# Substitutions in a nanobody against a YkgJ family protein

The starting design is a 122-residue nanobody, modelled against the YkgJ family cysteine cluster protein of Aliikangiella marina.

Target sequence: MNAENKCSYCSQSKCCQYSTVEVETPRSIRDFDNLVWHVSHLNTHLFKDTDGWYLVFYAQCQHLEPNGNCGIYEKRPFICREHTNDHCEYDMDIKAGAELYFMDYEELDNYCAKRFKNWHKRFEKL

Starting design: EVQLQASGGGFVQPGGSLRLSCAASGSIRSLFNVGWFRQAPGKEREFVSAILGRGSDTSYYADSVKGRFTISRDNSKNTVYLQMNSLRAEDTATYYCAPIRFISGGYRYDYWGQGTQVTVSS

The two are predicted to dock like this:
Amino acid sequence: MNAENKCSYCSQSKCCQYSTVEVETPRSIRDFDNLVWHVSHLNTHLFKDTDGWYLVFYAQCQHLEPNGNCGIYEKRPFICREHTNDHCEYDMDIKAGAELYFMDYEELDNYCAKRFKNWHKRFEKL
Amino acid sequence: EVQLQASGGGFVQPGGSLRLSCAASGSIRSLFNVGWFRQAPGKEREFVSAILGRGSDTSYYADSVKGRFTISRDNSKNTVYLQMNSLRAEDTATYYCAPIRFISGGYRYDYWGQGTQVTVSS
């Protein structure tokens, strides 16, 4: 029915290729150091938009079927049920909508070096 | 929560044009990533167009409106526009604008305002 076809309309099912979690707004060197640890993992990005800061985990949903349908459509978690494939990010890119976007260690490390004078010396504060 | 209010709807003949406006009360940041959606009676709400970004806008369109609709932003007026040309009867719907959130590829239904009616009829 409509439900089974909606995921297949999202080319490569981009809405099933990642998940996000909001993190507390990072303020200190220690906060950002912890985020550097996260983005050091492959397929783990960090972005900021007008609402907050988020980690993005690019990993395909285990319920995504080869035909693009959701194998648990009628049992989807609330977050999947609360928006429809009509609002799917068919061609949209998080990076294009982010105020700040960091895809790896180097990008976030460079940002922190500009934000904090003592970033590269942070390990000397023990 | 910030609600975006769509306006500019009306009656128009097939082939005609309308320009819809999307504005928010309050913070300028609420118009950073904006989507247009529409819902005809008895149908599910569907995506129409989106504009993402602050300084280098990136625009997206549903296949059904590509080439006929253009989304744009005027930062001086804190407003997003949807220019609708070559309108067809199937474009008749209530049009909504809403912030785009990247939570599993979209935003939630409960953030939507009243919308603006577009009726394409001879």

Nothing here is measured in a lab: structures and effects alike are computed predictions. Numbering runs sequentially along each chain, without an antibody scheme.

The binder sits mainly on target residues 91–99. Its F47, A50, L52 and Y60 surround target M92, while F32 and N33 of its CDR1 loop meet target G97. In CDR3, R101 and R108 form salt bridges with target D51 and E82, respectively.

Each variant is built from and compared with the reference, the best design so far.

## F32K, N33K, F102Y, G106A

Is binding increased, decreased or unchanged by these substitutions?

Prediction: Decreased. In the reference, binder F32 lies against target T50 and G97–E99, N33 hydrogen-bonds to the target's G97 backbone, and F102 contacts target D93 and I94. The variant cannot be placed reliably. Two flexible, charged lysines may fit poorly here, but no substitution is isolated. The starting design remains the reference.

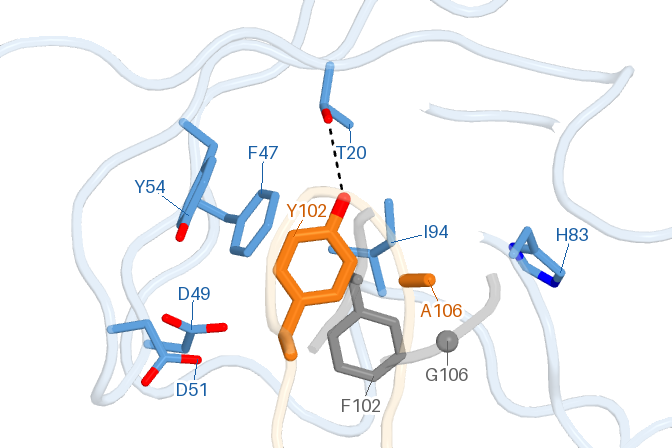
F102Y and G106A, with old side chains gray, new ones orange, and target residues including Y54, H83 and I94 blue. The close-ups each come from a single predicted structure, whose polar contacts are dashed; the text follows the consensus of the predictions, so the two can differ.

## A50W, L52W, S104I, G105R

Does this set reduce the binder's affinity for the target?

Prediction: Yes, it reduces it. Binder A50 and L52 both rest on target M92, whereas S104 and G105 only brush the target. Two tryptophans could overcrowd the space around the methionine, though the new pose is too uncertain to show this. The set is dropped.

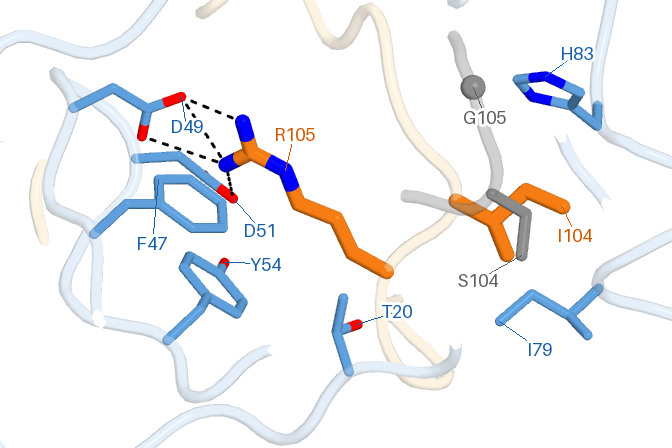
S104I and G105R, shown with target T20, I79 and H83.

## R108Y

Would R108Y strengthen how the binder grips the target?

Prediction: No, binding stays roughly where it was. The salt bridge to target E82 disappears, and the tyrosine only grazes target H83. Binder F47 meanwhile gains contact with target Y90. The bridge therefore seems dispensable, or its loss is offset. The reference keeps R108.

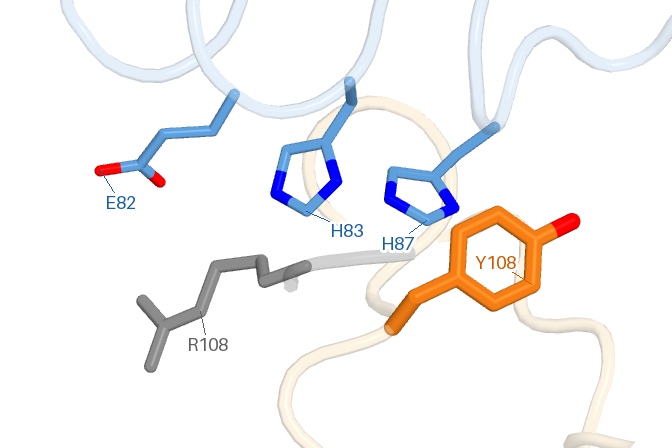
R108Y, shown with target E82, H83 and H87.

## R29Y, F32M, G53L, S104M

Do these substitutions strengthen how the binder holds onto the target?

Prediction: No, binding gets weaker. Of these binder positions, only F32 has substantial target contact in the reference. Losing its flat ring may matter, as may the added bulk of L53 near target A96 and G97. No dependable pose settles the question, and the reference stands.

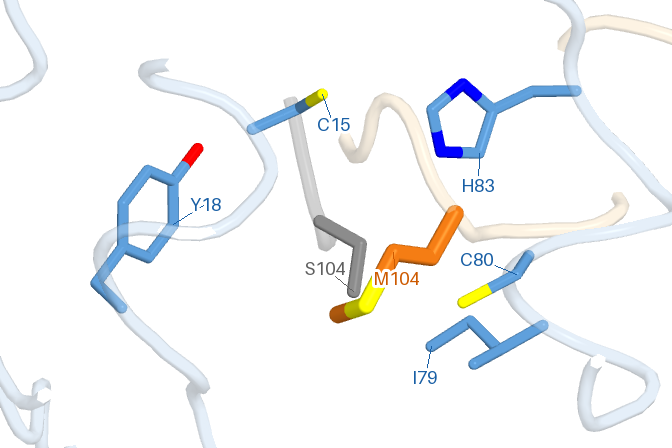
S104M with target Y18, I79 and H83, the variant overlaid on the earlier pose.

## G105N, Y107W, R108Y, D110L

Is binding lost with this combination?

Prediction: No, it's gained. The binder shifts position. Where its Y107 leaned on target H87, W107 contacts target C88, M92 and G97 and hydrogen-bonds to the backbones of the first two. Tryptophan offers a broad ring and a hydrogen-bond donor, which plausibly suit this mix of nonpolar surface and accessible backbone.

Binder N105 adds a hydrogen bond to the target's I79 backbone, and Y108 trades the salt bridge for packing against target D86 and H87. L110 makes no lasting target contact. The credit cannot be divided, and all four enter the new reference.

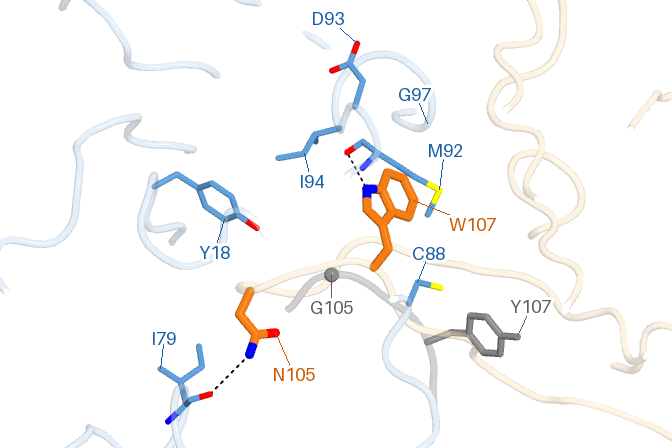
Y107W and G105N with target I79, C88, M92 and G97, the old binder overlaid on the new pose.

## R101L, N105G, W107R, L110D

Is binding gained or reduced with these changes?

Prediction: Reduced, by a large margin. Leucine cannot keep binder R101's salt bridges to target D49 and D51, glycine lacks N105's amide, and arginine puts a charge where W107 meets target M92. Any of these could contribute, but the new contacts are unresolved. None is kept.

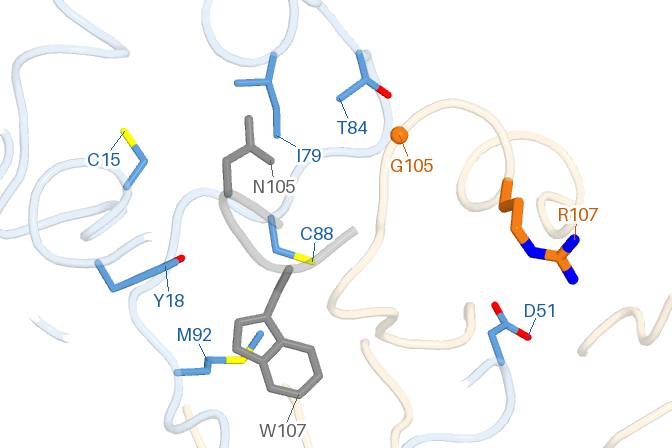
W107R and N105G with target I79, C88 and M92, the variant overlaid on the earlier pose.

## R29Q, F32V, F102V, W107L

Does this set leave binding increased, decreased or unchanged?

Prediction: Greatly decreased. Three binder rings go at once: F32 from target A98 and E99, F102 from target Y18, F47 and I94, and W107 from around target M92. No clear pose emerges. The replacements are hydrophobic but smaller, suggesting that size and shape matter too. The reference stands.

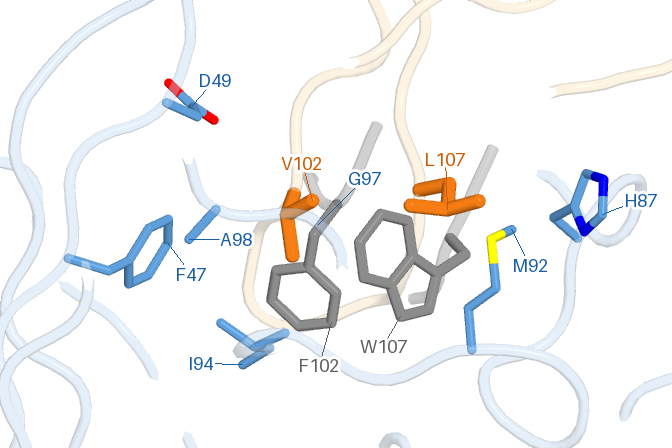
W107L and F102V, shown with target F47, M92 and I94.

## R101V, S104N, N105W, Y109N

Do these substitutions reduce the binder's affinity?

Prediction: Yes, sharply. The binder loses R101's charge opposite target D49 and D51, and Y109's ring against target D86 and C88. Its residues 104 and 105 both grow beside target I79. Lost contacts and crowding are plausible causes, though the variant's placement is uncertain. The set is discarded.

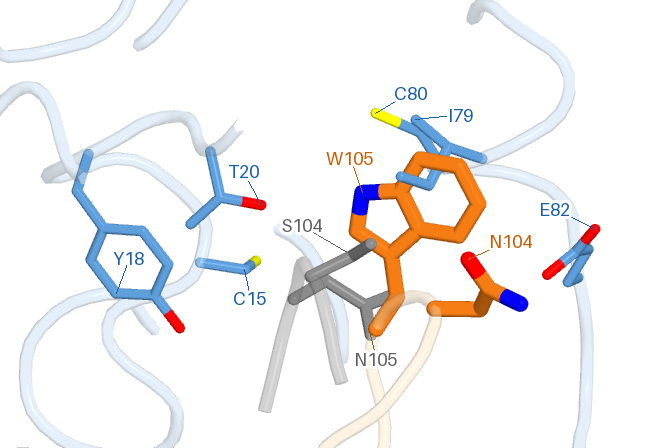
N105W and S104N with target Y18, T20 and I79, the variant overlaid on the earlier pose.

## N33K, G53D, W107Y, Y109G

Would this combination strengthen the binder's grip?

Prediction: No, it weakens the grip severely. The changes replace binder N33, which hydrogen-bonds to target G97, shrink the ring at 107 and remove the one at 109. Glycine may also loosen CDR3. Without a trustworthy pose, their roles remain guesses. The reference is unchanged.

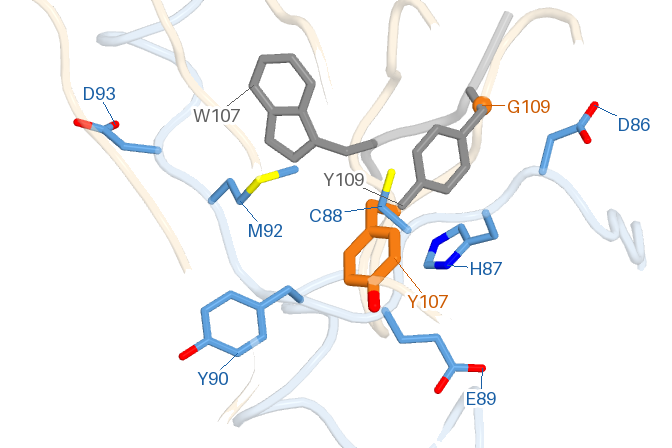
W107Y and Y109G with target D86, C88 and M92, the variant overlaid on the earlier pose.

## N105K

Does N105K strengthen the binder's hold on the target?

Prediction: No, binding stays about where it was. Asparagine's hydrogen bond to target I79 gives way to lysine lying against the same residue, so its carbon chain may compensate. Binder Y60 gains contact with target D91, while binder I100 and Y109 let go of target C88. The reference keeps N105.

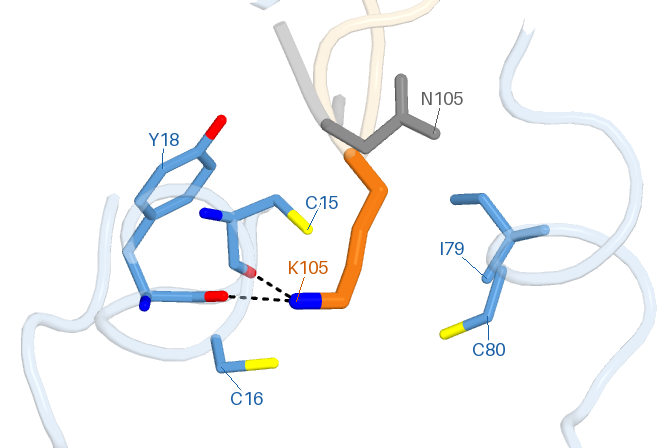
N105K, shown with target C15, Y18 and I79.

## R54G

Is binding lost with R54G?

Prediction: No, it's gained. The arginine in CDR2 has no stable target partner, whereas G54 makes a backbone-to-backbone hydrogen bond with target A96. Glycine allows backbone angles that other residues disfavor, which may let the loop settle closer. Binder Y60 also reaches target A96, and binder R45 bonds to the target's H87 backbone. This variant becomes the reference.

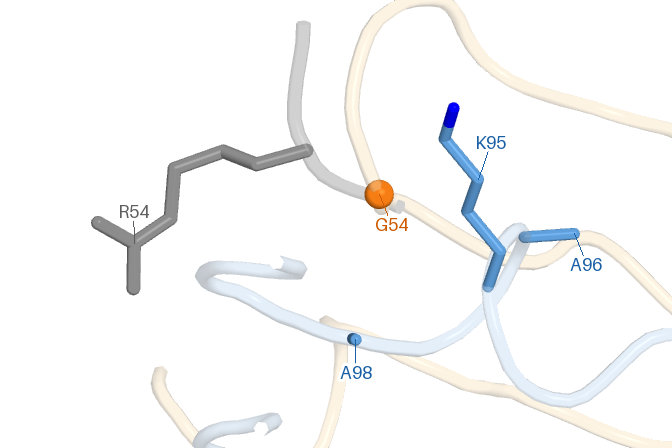
R54G with target K95, A96 and A98, the old binder overlaid on the new pose.

## Y109E

Is binding gained or reduced with Y109E?

Prediction: Reduced. Binder Y109 rests on target H87 and C88 and shares a backbone hydrogen bond with target D86. Glutamate finds no steady partner in this variant. Binder R45 also loses its bonds to target N85 and H87, while binder F47 moves from target C88 to M92. The losses apparently bring too little in return, and the reference stands.

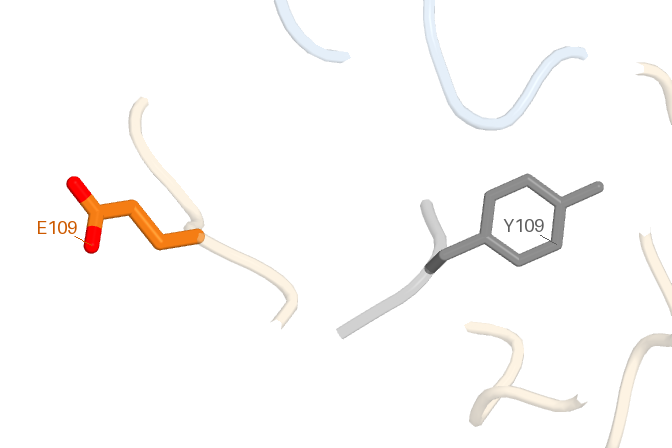
Y109E, the old binder overlaid on the new pose, with no target residue close enough to draw.

## G55E

Is binding increased, decreased or unchanged by G55E?

Prediction: Essentially unchanged. Binder G55 skims target A98, and glutamate adds only a glancing contact with target K95, without a salt bridge. This position seems peripheral, and the substitution is not kept.

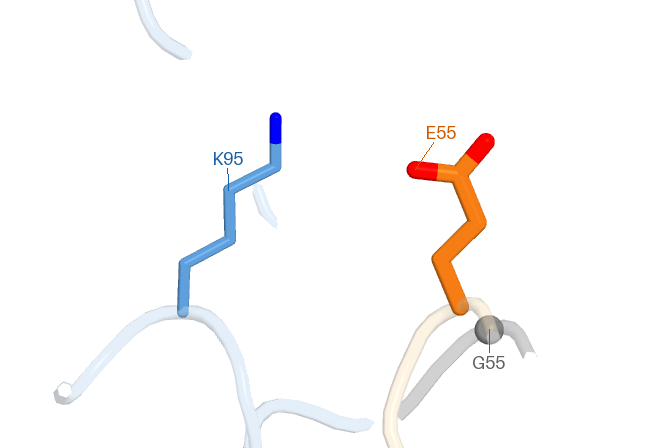
G55E, shown with target K95.

## L52P, F102S, S104V, Y108T

Does this set reduce the binder's affinity?

Prediction: Yes, greatly. In the reference, binder L52 covers target M92, A96 and G97, F102 meets target Y18 and I94, and Y108 meets target D86 and H87. Smaller replacements probably give up much of that packing, and proline may distort CDR2, although no reliable pose shows it. The set is dropped.

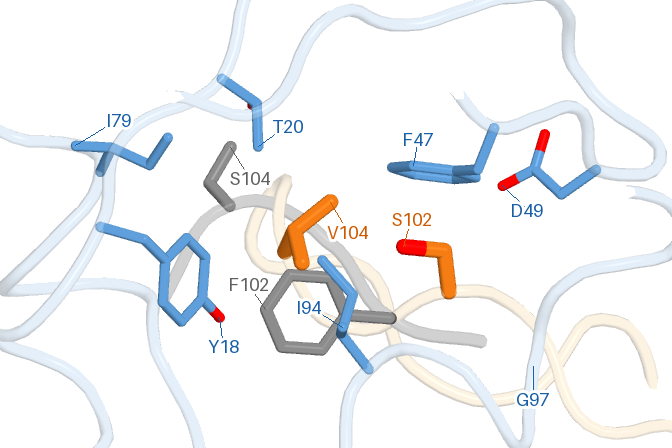
S104V and F102S, shown with target Y18, T20, I79 and I94.

## T58K, F102L, N105R, Y109P

Would these substitutions strengthen the binder's grip?

Prediction: No, they weaken it. Binder K58 still contacts target A96, and L102 keeps target I94 while exchanging target Y18 for F47. However, R105 loses the hydrogen bond to target I79, and P109 loses tyrosine's contacts with target D86–C88. These losses may explain the decline. The reference stands.

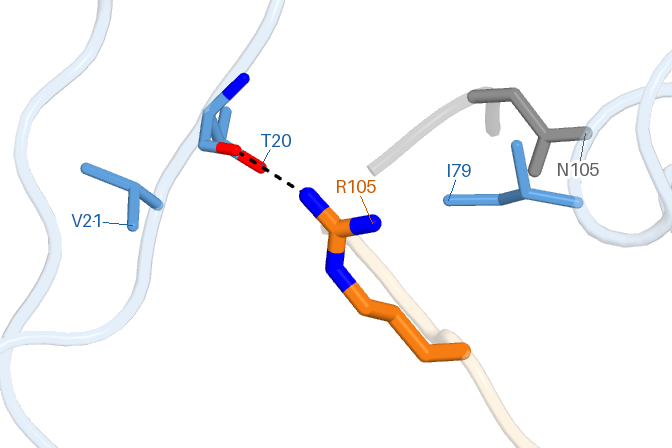
N105R with target T20, V21 and I79, the old binder overlaid on the new pose.

## G55D, I100L, S104G, Y109E

Does this combination strengthen the binder's hold?

Prediction: Yes, it strengthens binding. Where serine only brushed the target, binder G104 hydrogen-bonds through its backbone to target T20. Nearby, binder F102 gains target T20 and Y54. Binder D55 and L100 keep their predecessors' contacts with target A98 and M92, respectively.

Binder E109 again gives up tyrosine's contacts, but now hydrogen-bonds to target Y90. A substitution that is unfavorable alone can thus belong to a favorable set, perhaps because its neighbors reshape CDR3. All four pass into the new reference, with no single one shown to be responsible.

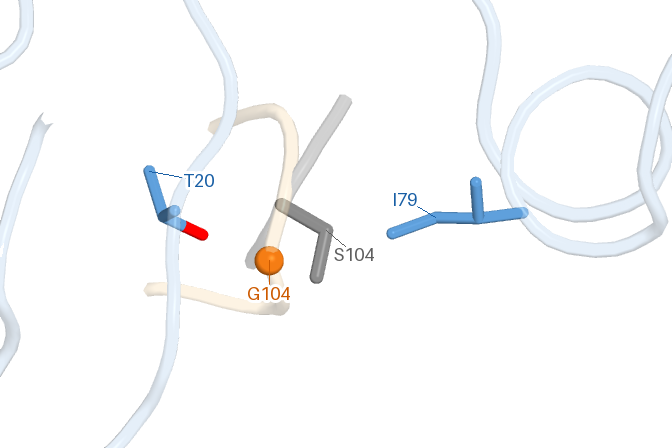
S104G, shown with target T20 and I79.

## F32G, A50E, N105Y, Y108F

Is binding lost with these changes?

Prediction: Yes, it declines steeply. The binder loses F32's ring, and A50E introduces a charge beside hydrophobic target M92. The other changes remove polar groups from binder N105, which hydrogen-bonds to target I79 and H83, and Y108, which bonds to target H83. Each could hurt, but the pose is too doubtful to tell. None is kept.

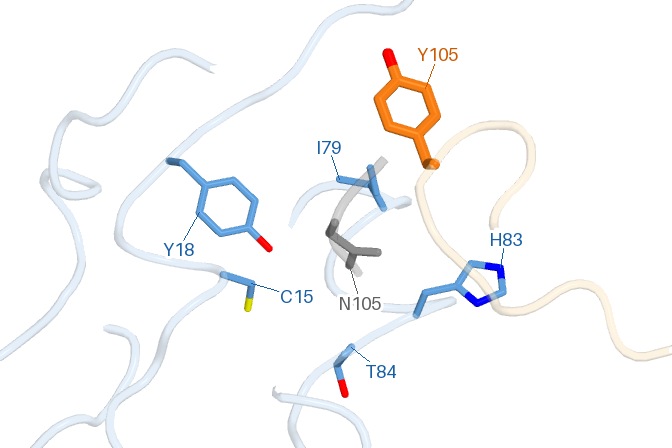
N105Y with target Y18, I79 and H83, the variant overlaid on the earlier pose.

## The final design

The best design overall carries R54G, G55D, I100L, S104G, G105N, Y107W, R108Y, Y109E and D110L. Its predicted binding is far better than the starting design's, with moderate confidence in the modelled interface.

Final sequence: EVQLQASGGGFVQPGGSLRLSCAASGSIRSLFNVGWFRQAPGKEREFVSAILGGDSDTSYYADSVKGRFTISRDNSKNTVYLQMNSLRAEDTATYYCAPLRFIGNGWYELYWGQGTQVTVSS

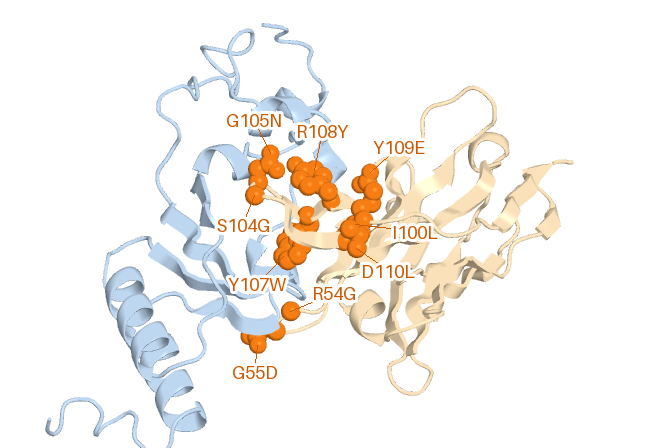
The final complex, with the target pale blue, the binder pale orange and side chains that differ from the start as orange spheres.

## What this target wants from a binder

The predictions favor a nonpolar cradle for target M92, built from binder F47, A50, L52, Y60, L100 and W107. They also favor rings at binder 32, against target T50, A98 and E99, and at 102 and 107, against target F47 and I94. Binder arginines 29 and 101 complement target D51.

Hydrogen bonds involving backbone recur in the favored designs. Binder glycines 54 and 104 reach target A96 and T20, while binder N33, N105 and Y108 bond to the target's main chain. Only R54G shows a predicted gain on its own. Binder 55 tolerates acidic side chains, and 109 appears to need a partner, through either packing or a hydrogen bond.

The predictions disfavor sets that shrink the rings at binder 32, 102 or 107, put bulk or charge at 50, put tryptophan or proline at 52, or remove the charge at 101. These cautions come from combined substitutions, so each is an inference.